A minibinder and its variants against an acyl-CoA thioesterase

The starting design was an 81-residue minibinder with no well-defined position on its target, an acyl-CoA thioesterase from Halobacteriaceae. All complexes described here were modelled, and all binding outcomes were predicted from them rather than measured.

Target sequence: MTEFGFTHTVDVRYQDYDMLGHVNNAVYLTYLEDARSAYFAERLGLSFGDIDMVVAHLEVDFRAPVKDADEVDVAIAVTDVGDTSFTMGYEVRDGDTVALEGESVQVTVDPETGESRPIPEAWRDAFGSPTA

Starting binder sequence: GYRITLDIMPIGKLFKSREDYLNFLKILAVIAEEKQGLPVPPSKYPASSQSRIKFKSDKAFEKFKKYLEKKKLEKYFKGLQ

Co-folded model of the target and the binder:
């Protein structure tokens, strides 16, 4: 059981819906990216251009369609921390319904060379911190 | 349900803005749906938005093109810059 310590609410826009009335599957990936950006902004004070990492791998499992929602909640947990990489788990929730479960692997990189490097200590501290 | 898997290379920093990166992710998701046999009408391919993806520099764009060649994805990104 994954305990999620961070949740971010994402607006669902009219254009996010396909002609079947469901949120387009591709758009869910933008919700995950929005939530990840919010995670780093809130936990580390970093903006998109200052986050020196790459997403190396992403898996998502679509559980239920989103219909007629104006917003969804994206829950994030860091589930594994290596030397130069860390794994995040996700749930996209439409109210009490889990619409999507996901997992991504991020690699921290040197912004000048693009080579992997050890996760900064401040990031490790943030990954272990409980929500206030 | 069904699963989509994306092996994203370390190219996220090549894009000029977050919106440019997100537009790239949308294209990858559509490609993944197509490879799984899901119905993908031509309107789902963001042909009109491909020319809007911007990169930090000409060097970043060249790295992105090499990534596309390596992944055999260049046909989905015609009309870039």

Each variant was made from, and compared with, the working design, meaning the best design up to that point. Substitutions always refer to the binder.

Leu6Pro with Leu25Ala appeared to impair predicted binding. Neither this variant nor the start had a reliable placement, so contacts could not explain the result. In general, proline removes a backbone NH that a strand can use for pairing, here in the binder's first strand, while alanine offers less nonpolar surface than leucine, here in its first helix.

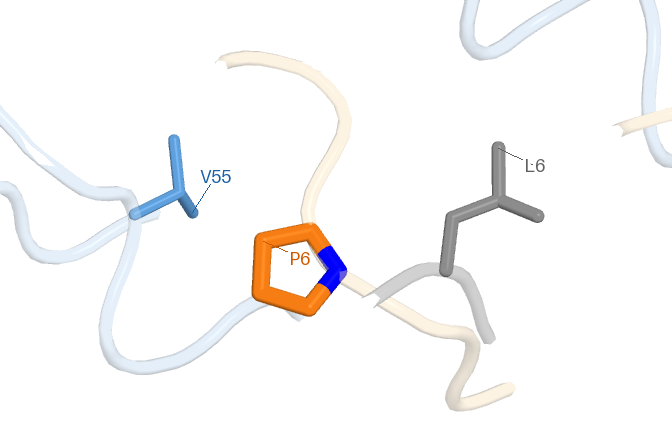
Leu6Pro near target Val55, with the old binder overlaid on the new pose, the old side chain gray, the new one orange and the target blue. In every panel, a dashed line is a polar contact in that particular model; some don't hold up in repeat predictions, and the text doesn't count them.

The variant carrying Lys26Gln and Ala29Lys was predicted to be affinity-lowering. It removed a positive charge from the first helix and placed another about a turn along, where a small side chain had been. The binder's position remained uncertain.

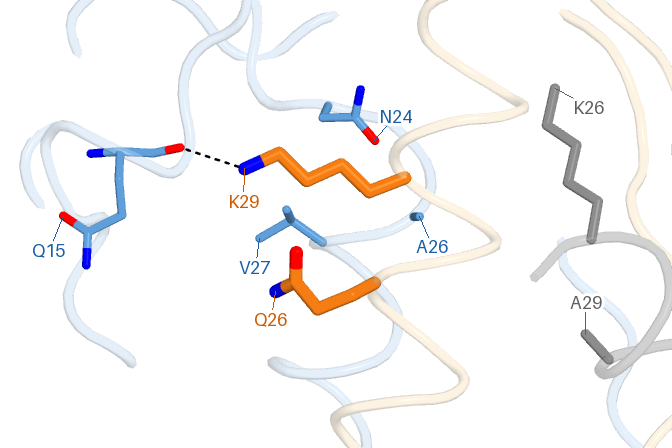
Lys26Gln and Ala29Lys near target Gln15, Asn24, Ala26 and Val27, with the old binder overlaid on the new pose.

For Ile4Trp with Arg18Leu, the computed effect was unfavorable for binding. The first strand gained a bulky ring and the first helix lost a charged hydrogen-bond donor, but no dependable interface emerged to show which mattered.

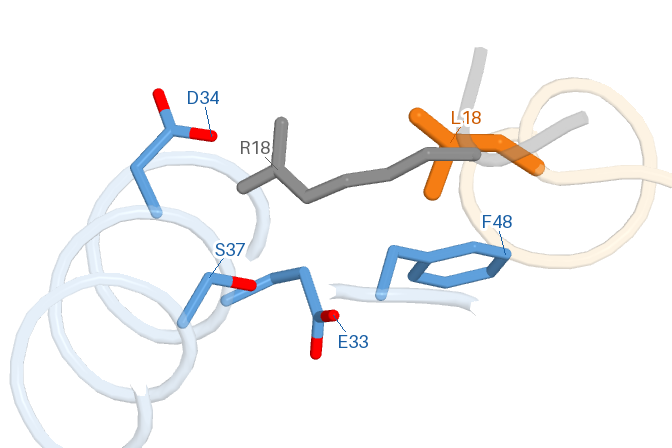
Arg18Leu near target Glu33, Asp34, Ser37 and Phe48.

Tyr2Lys with Glu33Met appeared to leave predicted binding about the same, and neither was kept. This variant did have contacts that could be described. Binder Met33, replacing an acidic residue in the first helix, rested against target Asn25, Ala26 and Phe62, while binder Lys2, in the opening loop, only grazed target Val60 and Asp61.

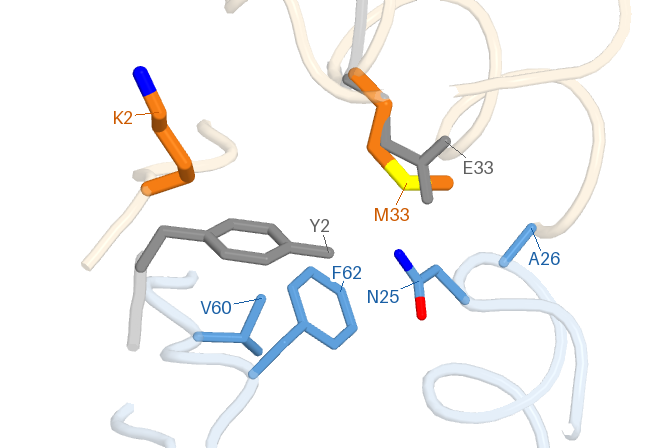
Tyr2Lys and Glu33Met near target Asn25, Ala26, Val60 and Phe62, with the old binder overlaid on the new pose.

The variant combining Tyr2Trp and Ile8Gly was modelled as affinity-lowering. It enlarged an aromatic side chain at one loop position and removed a branched, nonpolar one at another. With no settled binding mode, the cause remained unclear.

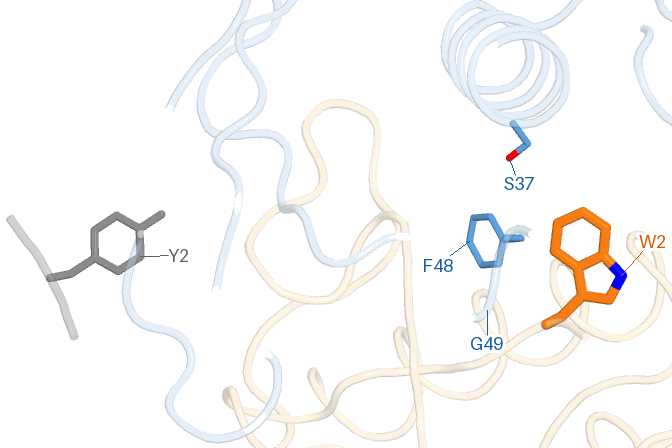
Tyr2Trp near target Ser37, Phe48 and Gly49, with the old binder overlaid on the new pose.

The predicted effect of Tyr2Phe with Arg3Met was unfavorable. The opening loop lost a hydroxyl group and a positive charge, and so some capacity for polar interactions, but the placement was too uncertain to identify any lost partner.

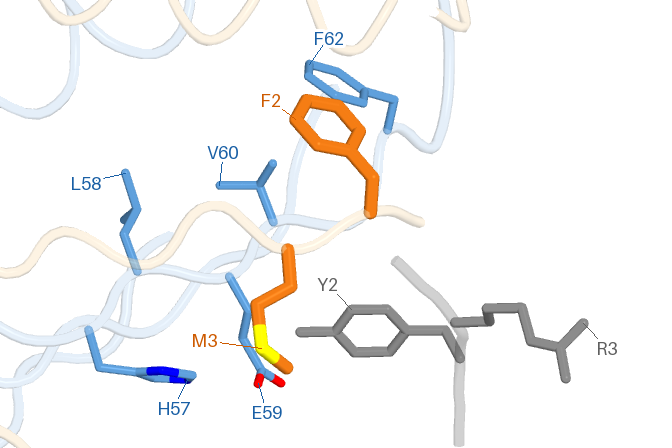
Tyr2Phe and Arg3Met near target His57, Leu58, Glu59, Val60 and Phe62, with the old binder overlaid on the new pose.

Met9Gly with Glu33Met appeared to improve predicted binding greatly, and both entered the working design. The binder now had a defined position. Its Gly9, in the loop after the first strand, formed a main-chain hydrogen bond with target Ala56, and its Met33 lay against target Asn25 and Ala26. Glycine may have let the loop approach the target strand closely, and methionine may have suited that uncharged patch better than glutamate. Glu33Met had brought no net gain alongside Tyr2Lys, which hinted at a role for Gly9, but neither substitution was tested alone.

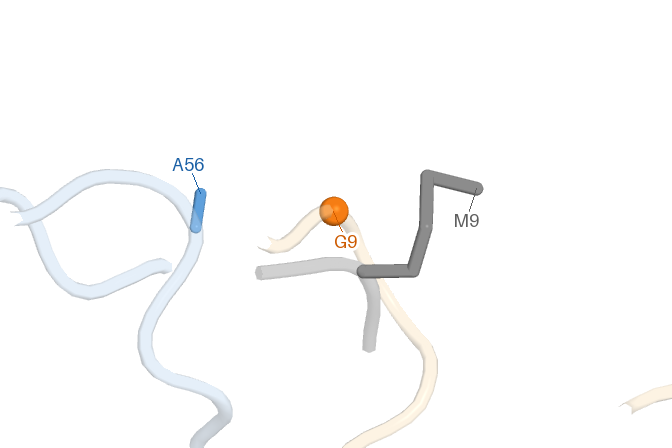
Met9Gly beside target Ala56.

The variant with Ile8Leu and Gly12Ala was predicted to be strongly affinity-lowering. Binder Leu8 preserved the isoleucine's packing against target Val55 and its main-chain bond to target Ala56. Further along the loop, Ala12 lost the glycine's faint contact with target Val54. Binder Asp7 gained a hydrogen bond to target His57, but binder Lys13 lost its bond to the backbone of target Ile51, and binder Leu25 parted from target Leu29. Small changes in loop shape may therefore have shifted the wider interface.

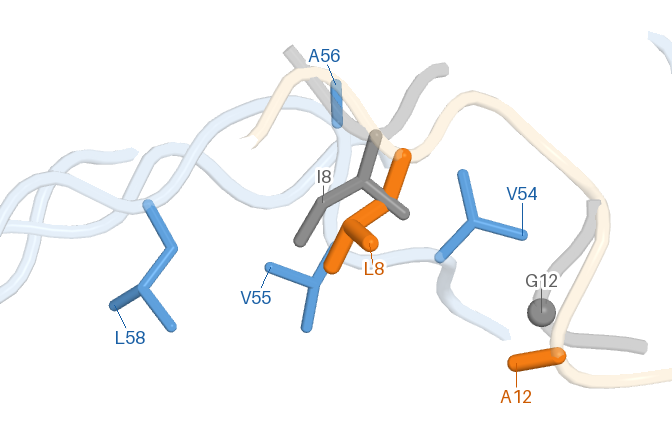
Ile8Leu and Gly12Ala near target Val54, Val55, Ala56 and Leu58.

For Arg3Glu with Arg18Gln, the computed effect was strongly unfavorable. Binder Arg3 had formed salt bridges with target Glu59 and Asp61, whereas glutamate put a like charge beside target Glu59. Binder Arg18 had paired with target Asp34 and hydrogen-bonded to the backbone of target Glu33. Glutamine still bonded to that glutamate and touched target Phe48, but could not supply the salt bridge. Binder Leu25 and Lys26 also lost packing against the target helix. A poorer charge match to these acidic surfaces was a plausible cause.

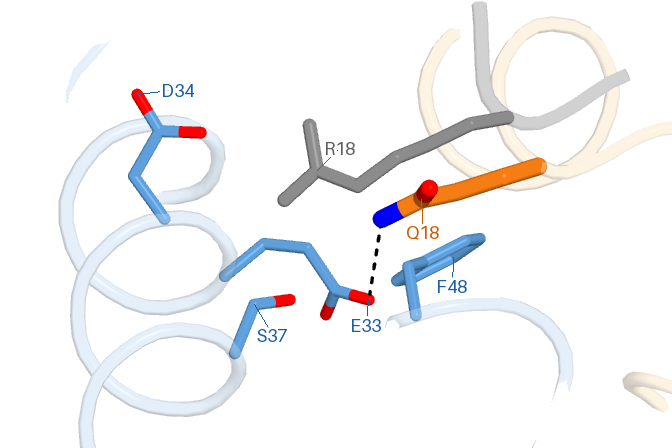
Arg18Gln near target Glu33, Asp34, Ser37 and Phe48.

Arg18Ser with Lys26Met appeared to impair modelled binding severely. The short serine kept contact with target Phe48 but lost the arginine's interactions with target Glu33 and Asp34. Binder Met26 lay against target Ala26 and Thr30, as the lysine had, but no longer reached Val27. Elsewhere, binder Asp7 gained a hydrogen bond and binder Lys13 lost one. Both substitutions removed positive charge from the first helix, and their contributions could not be separated.

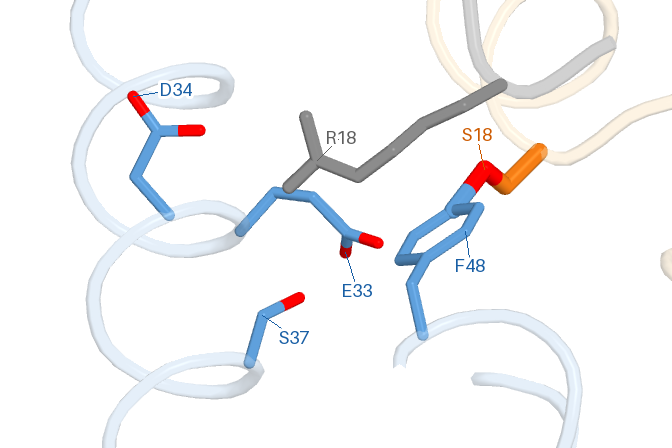
Arg18Ser near target Glu33, Asp34, Ser37 and Phe48.

The variant carrying Tyr2Val and Gly12Met was computed to be strongly affinity-lowering. Binder Tyr2 had hydrogen-bonded to target Asn25 and engaged target Phe62 through both backbone pairing and packing; valine retained only the packing. Binder Met12 reached target Phe48, while binder Lys13 and Arg18 lost their hydrogen bonds to the target backbone. The added bulk at position 12 may have displaced its neighbors, so that a new contact came at the expense of existing ones.

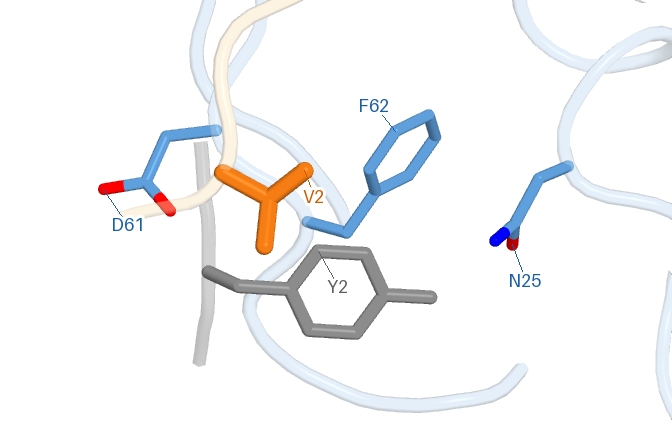
Tyr2Val near target Asn25, Asp61 and Phe62.

The predicted effect of Tyr2Thr with Ala29Leu was favorable for binding, and both were carried forward. In the first helix, binder Ala29 had touched only target Ala26, whereas leucine extended to target Leu29 and Phe62 as well. Binder Thr2 gave up the tyrosine's bonds and merely brushed target Val60 and Asp61. Binder Ile8 shifted its packing from target Val55 to Ala56 and His57, and binder Pro10 met target Val107, although binder Arg3 lost its salt bridge to target Asp61 and binder Lys13 its bond to target Ile51. Better filling of a hydrophobic patch by leucine may have outweighed these losses, but the paired substitutions left that unproven.

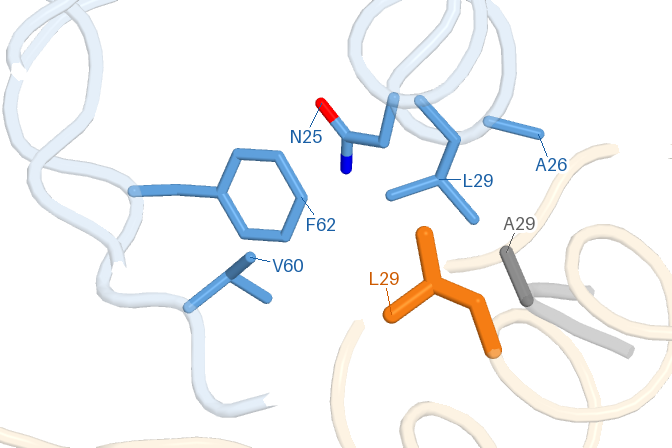
Ala29Leu among target Asn25, Ala26, Leu29, Val60 and Phe62.

Arg3Pro with Lys26Arg appeared to impair predicted binding. Proline lay against target Glu59 and Asp61 but could not maintain the salt bridge to Glu59. Binder Arg26 kept the lysine's hydrogen bond to target Thr30 and contact with target Ala26, while losing contact with target Leu29. Binder Lys13 gained interactions, but binder Thr5 and Pro10 lost theirs. The result was consistent with a useful positive charge at position 3, without isolating it.

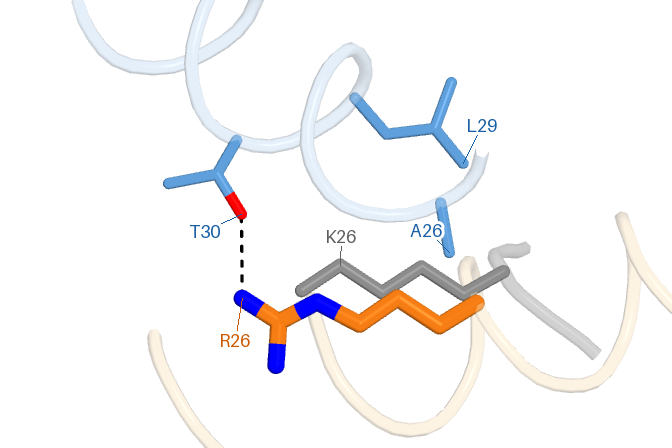
Lys26Arg near target Ala26, Leu29 and Thr30.

The variant combining Gly12Glu and Ala47Pro was predicted to be strongly affinity-lowering. Binder Glu12 only skimmed target Phe48, in place of the glycine's light touch on target Val54. Nearby, binder Ile8 lost its packing against target Ala56 and His57, and binder Gly9 lost its main-chain bond, suggesting a disturbed loop. Position 47, in the binder's second helix, made no lasting target contact before or after, though proline there could have disrupted the fold.

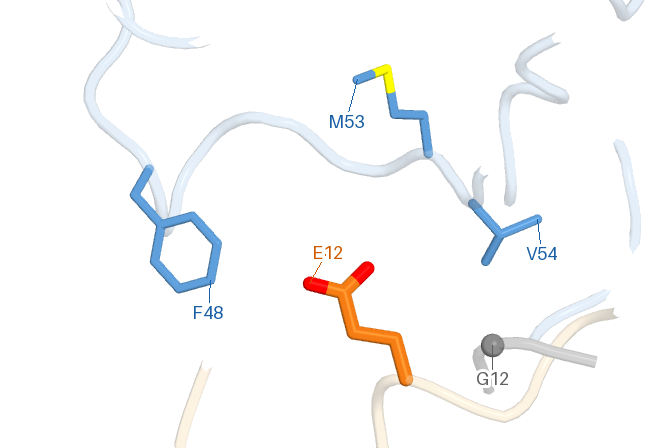
Gly12Glu near target Phe48, Met53 and Val54.

For Tyr21Asn with Leu29Val, the modelled effect was unfavorable. In the first helix, asparagine reproduced the tyrosine's packing against target Val55 and its hydrogen bond to that residue's backbone. Binder Val29 still touched target Ala26 and Leu29 and added Asn25, but fell short of Phe62. New polar interactions appeared elsewhere, while binder Ile8, Pro10 and Lys13 lost packing. The smaller side chains may have filled the interface less well.

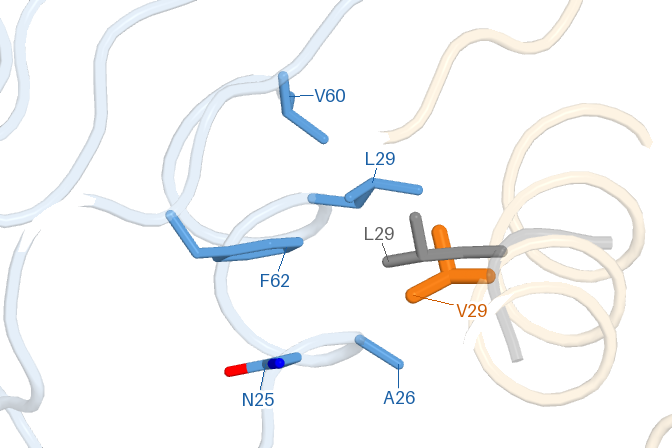
Leu29Val among target Asn25, Ala26, Leu29, Val60 and Phe62.

Arg3Thr with Thr5Tyr appeared to impair predicted binding severely. Both new residues, one in the opening loop and one in the first strand, still lay against target Glu59, but the salt bridge to it was gone. Binder Pro10 also left target Val107, and binder Arg18 lost a hydrogen bond to the backbone of target Phe48. A new salt bridge between binder Lys13 and target Asp52 evidently did not compensate. The lost charge, the bulky tyrosine or both could have been responsible.

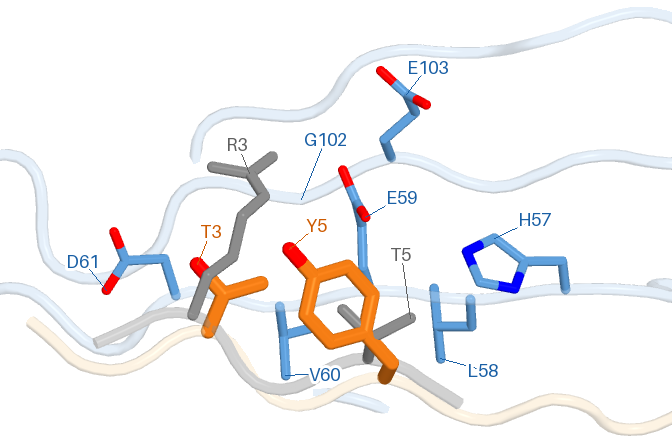
Arg3Thr and Thr5Tyr near target His57 through Asp61, Gly102 and Glu103.

The variant with Ile4Val and Leu29Phe was computed to be strongly affinity-lowering. Binder Val4 kept the main-chain bond to target Val60 but lost the isoleucine's packing against it. Binder Phe29 retained the leucine's partners and added target Asn25 and Val60. However, binder Arg18 exchanged its bonds to the backbones of target Phe48 and Ile51 for a salt bridge with target Glu33, and binder Pro10 left target Val107. The ring may have been too large to fit without moving the binder, although the shortened strand residue could also have contributed.

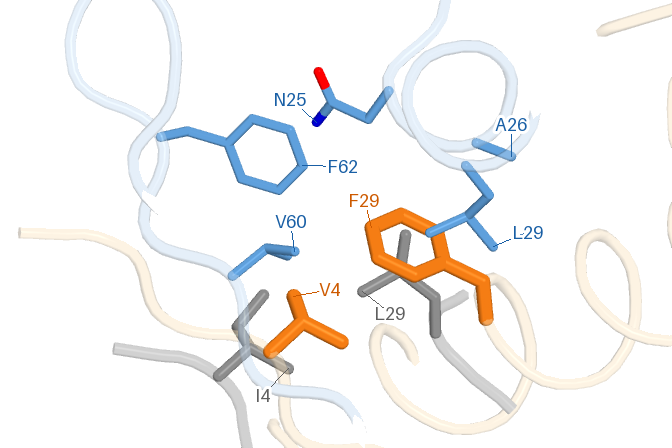
Ile4Val and Leu29Phe among target Asn25, Ala26, Leu29, Val60 and Phe62.

The best design overall carried Tyr2Thr, Met9Gly, Ala29Leu and Glu33Met. It was predicted to bind far better than the start, with a confidently modelled interface.

Final binder sequence: GTRITLDIGPIGKLFKSREDYLNFLKILLVIAMEKQGLPVPPSKYPASSQSRIKFKSDKAFEKFKKYLEKKKLEKYFKGLQ

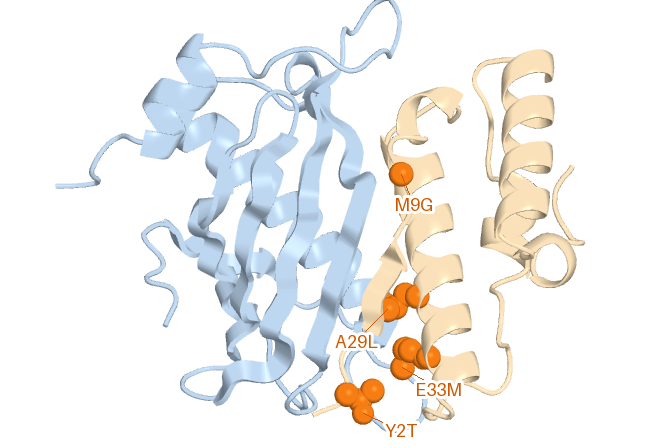
The final complex, with the target pale blue, the binder pale orange and the side chains that differ from the start shown as orange spheres.

The predictions favored a binder that paired its backbone with the target strand running from Ala56 to Val60. Binder Ile4 and Leu6 bonded to target Val60 and Leu58 and added nonpolar packing, while binder Ile8 and Gly9 bonded to target Ala56 and binder Pro10 rested on target Val107. The preferred residues around this segment were arginine at position 3, opposite target Glu59, and glycine at positions 9 and 12.

The binder's first helix supplied most of the remaining interface. There the predictions favored long, positive hydrogen-bond donors at positions 18 and 26, Tyr21 and Leu25 against target Val55, and nonpolar Leu22 and Met33 against the target helix. At binder position 29, leucine reached target Ala26, Leu29 and Phe62, and variants with smaller or larger residues fared worse. Because substitutions came in pairs, each preference remained an inference. On that footing, the predictions argued against removing the positive charge at binder position 3 or 18, adding a side chain at 12, placing proline in or just before the pairing strand, and adding bulk that gained local contacts while loosening the rest of the interface.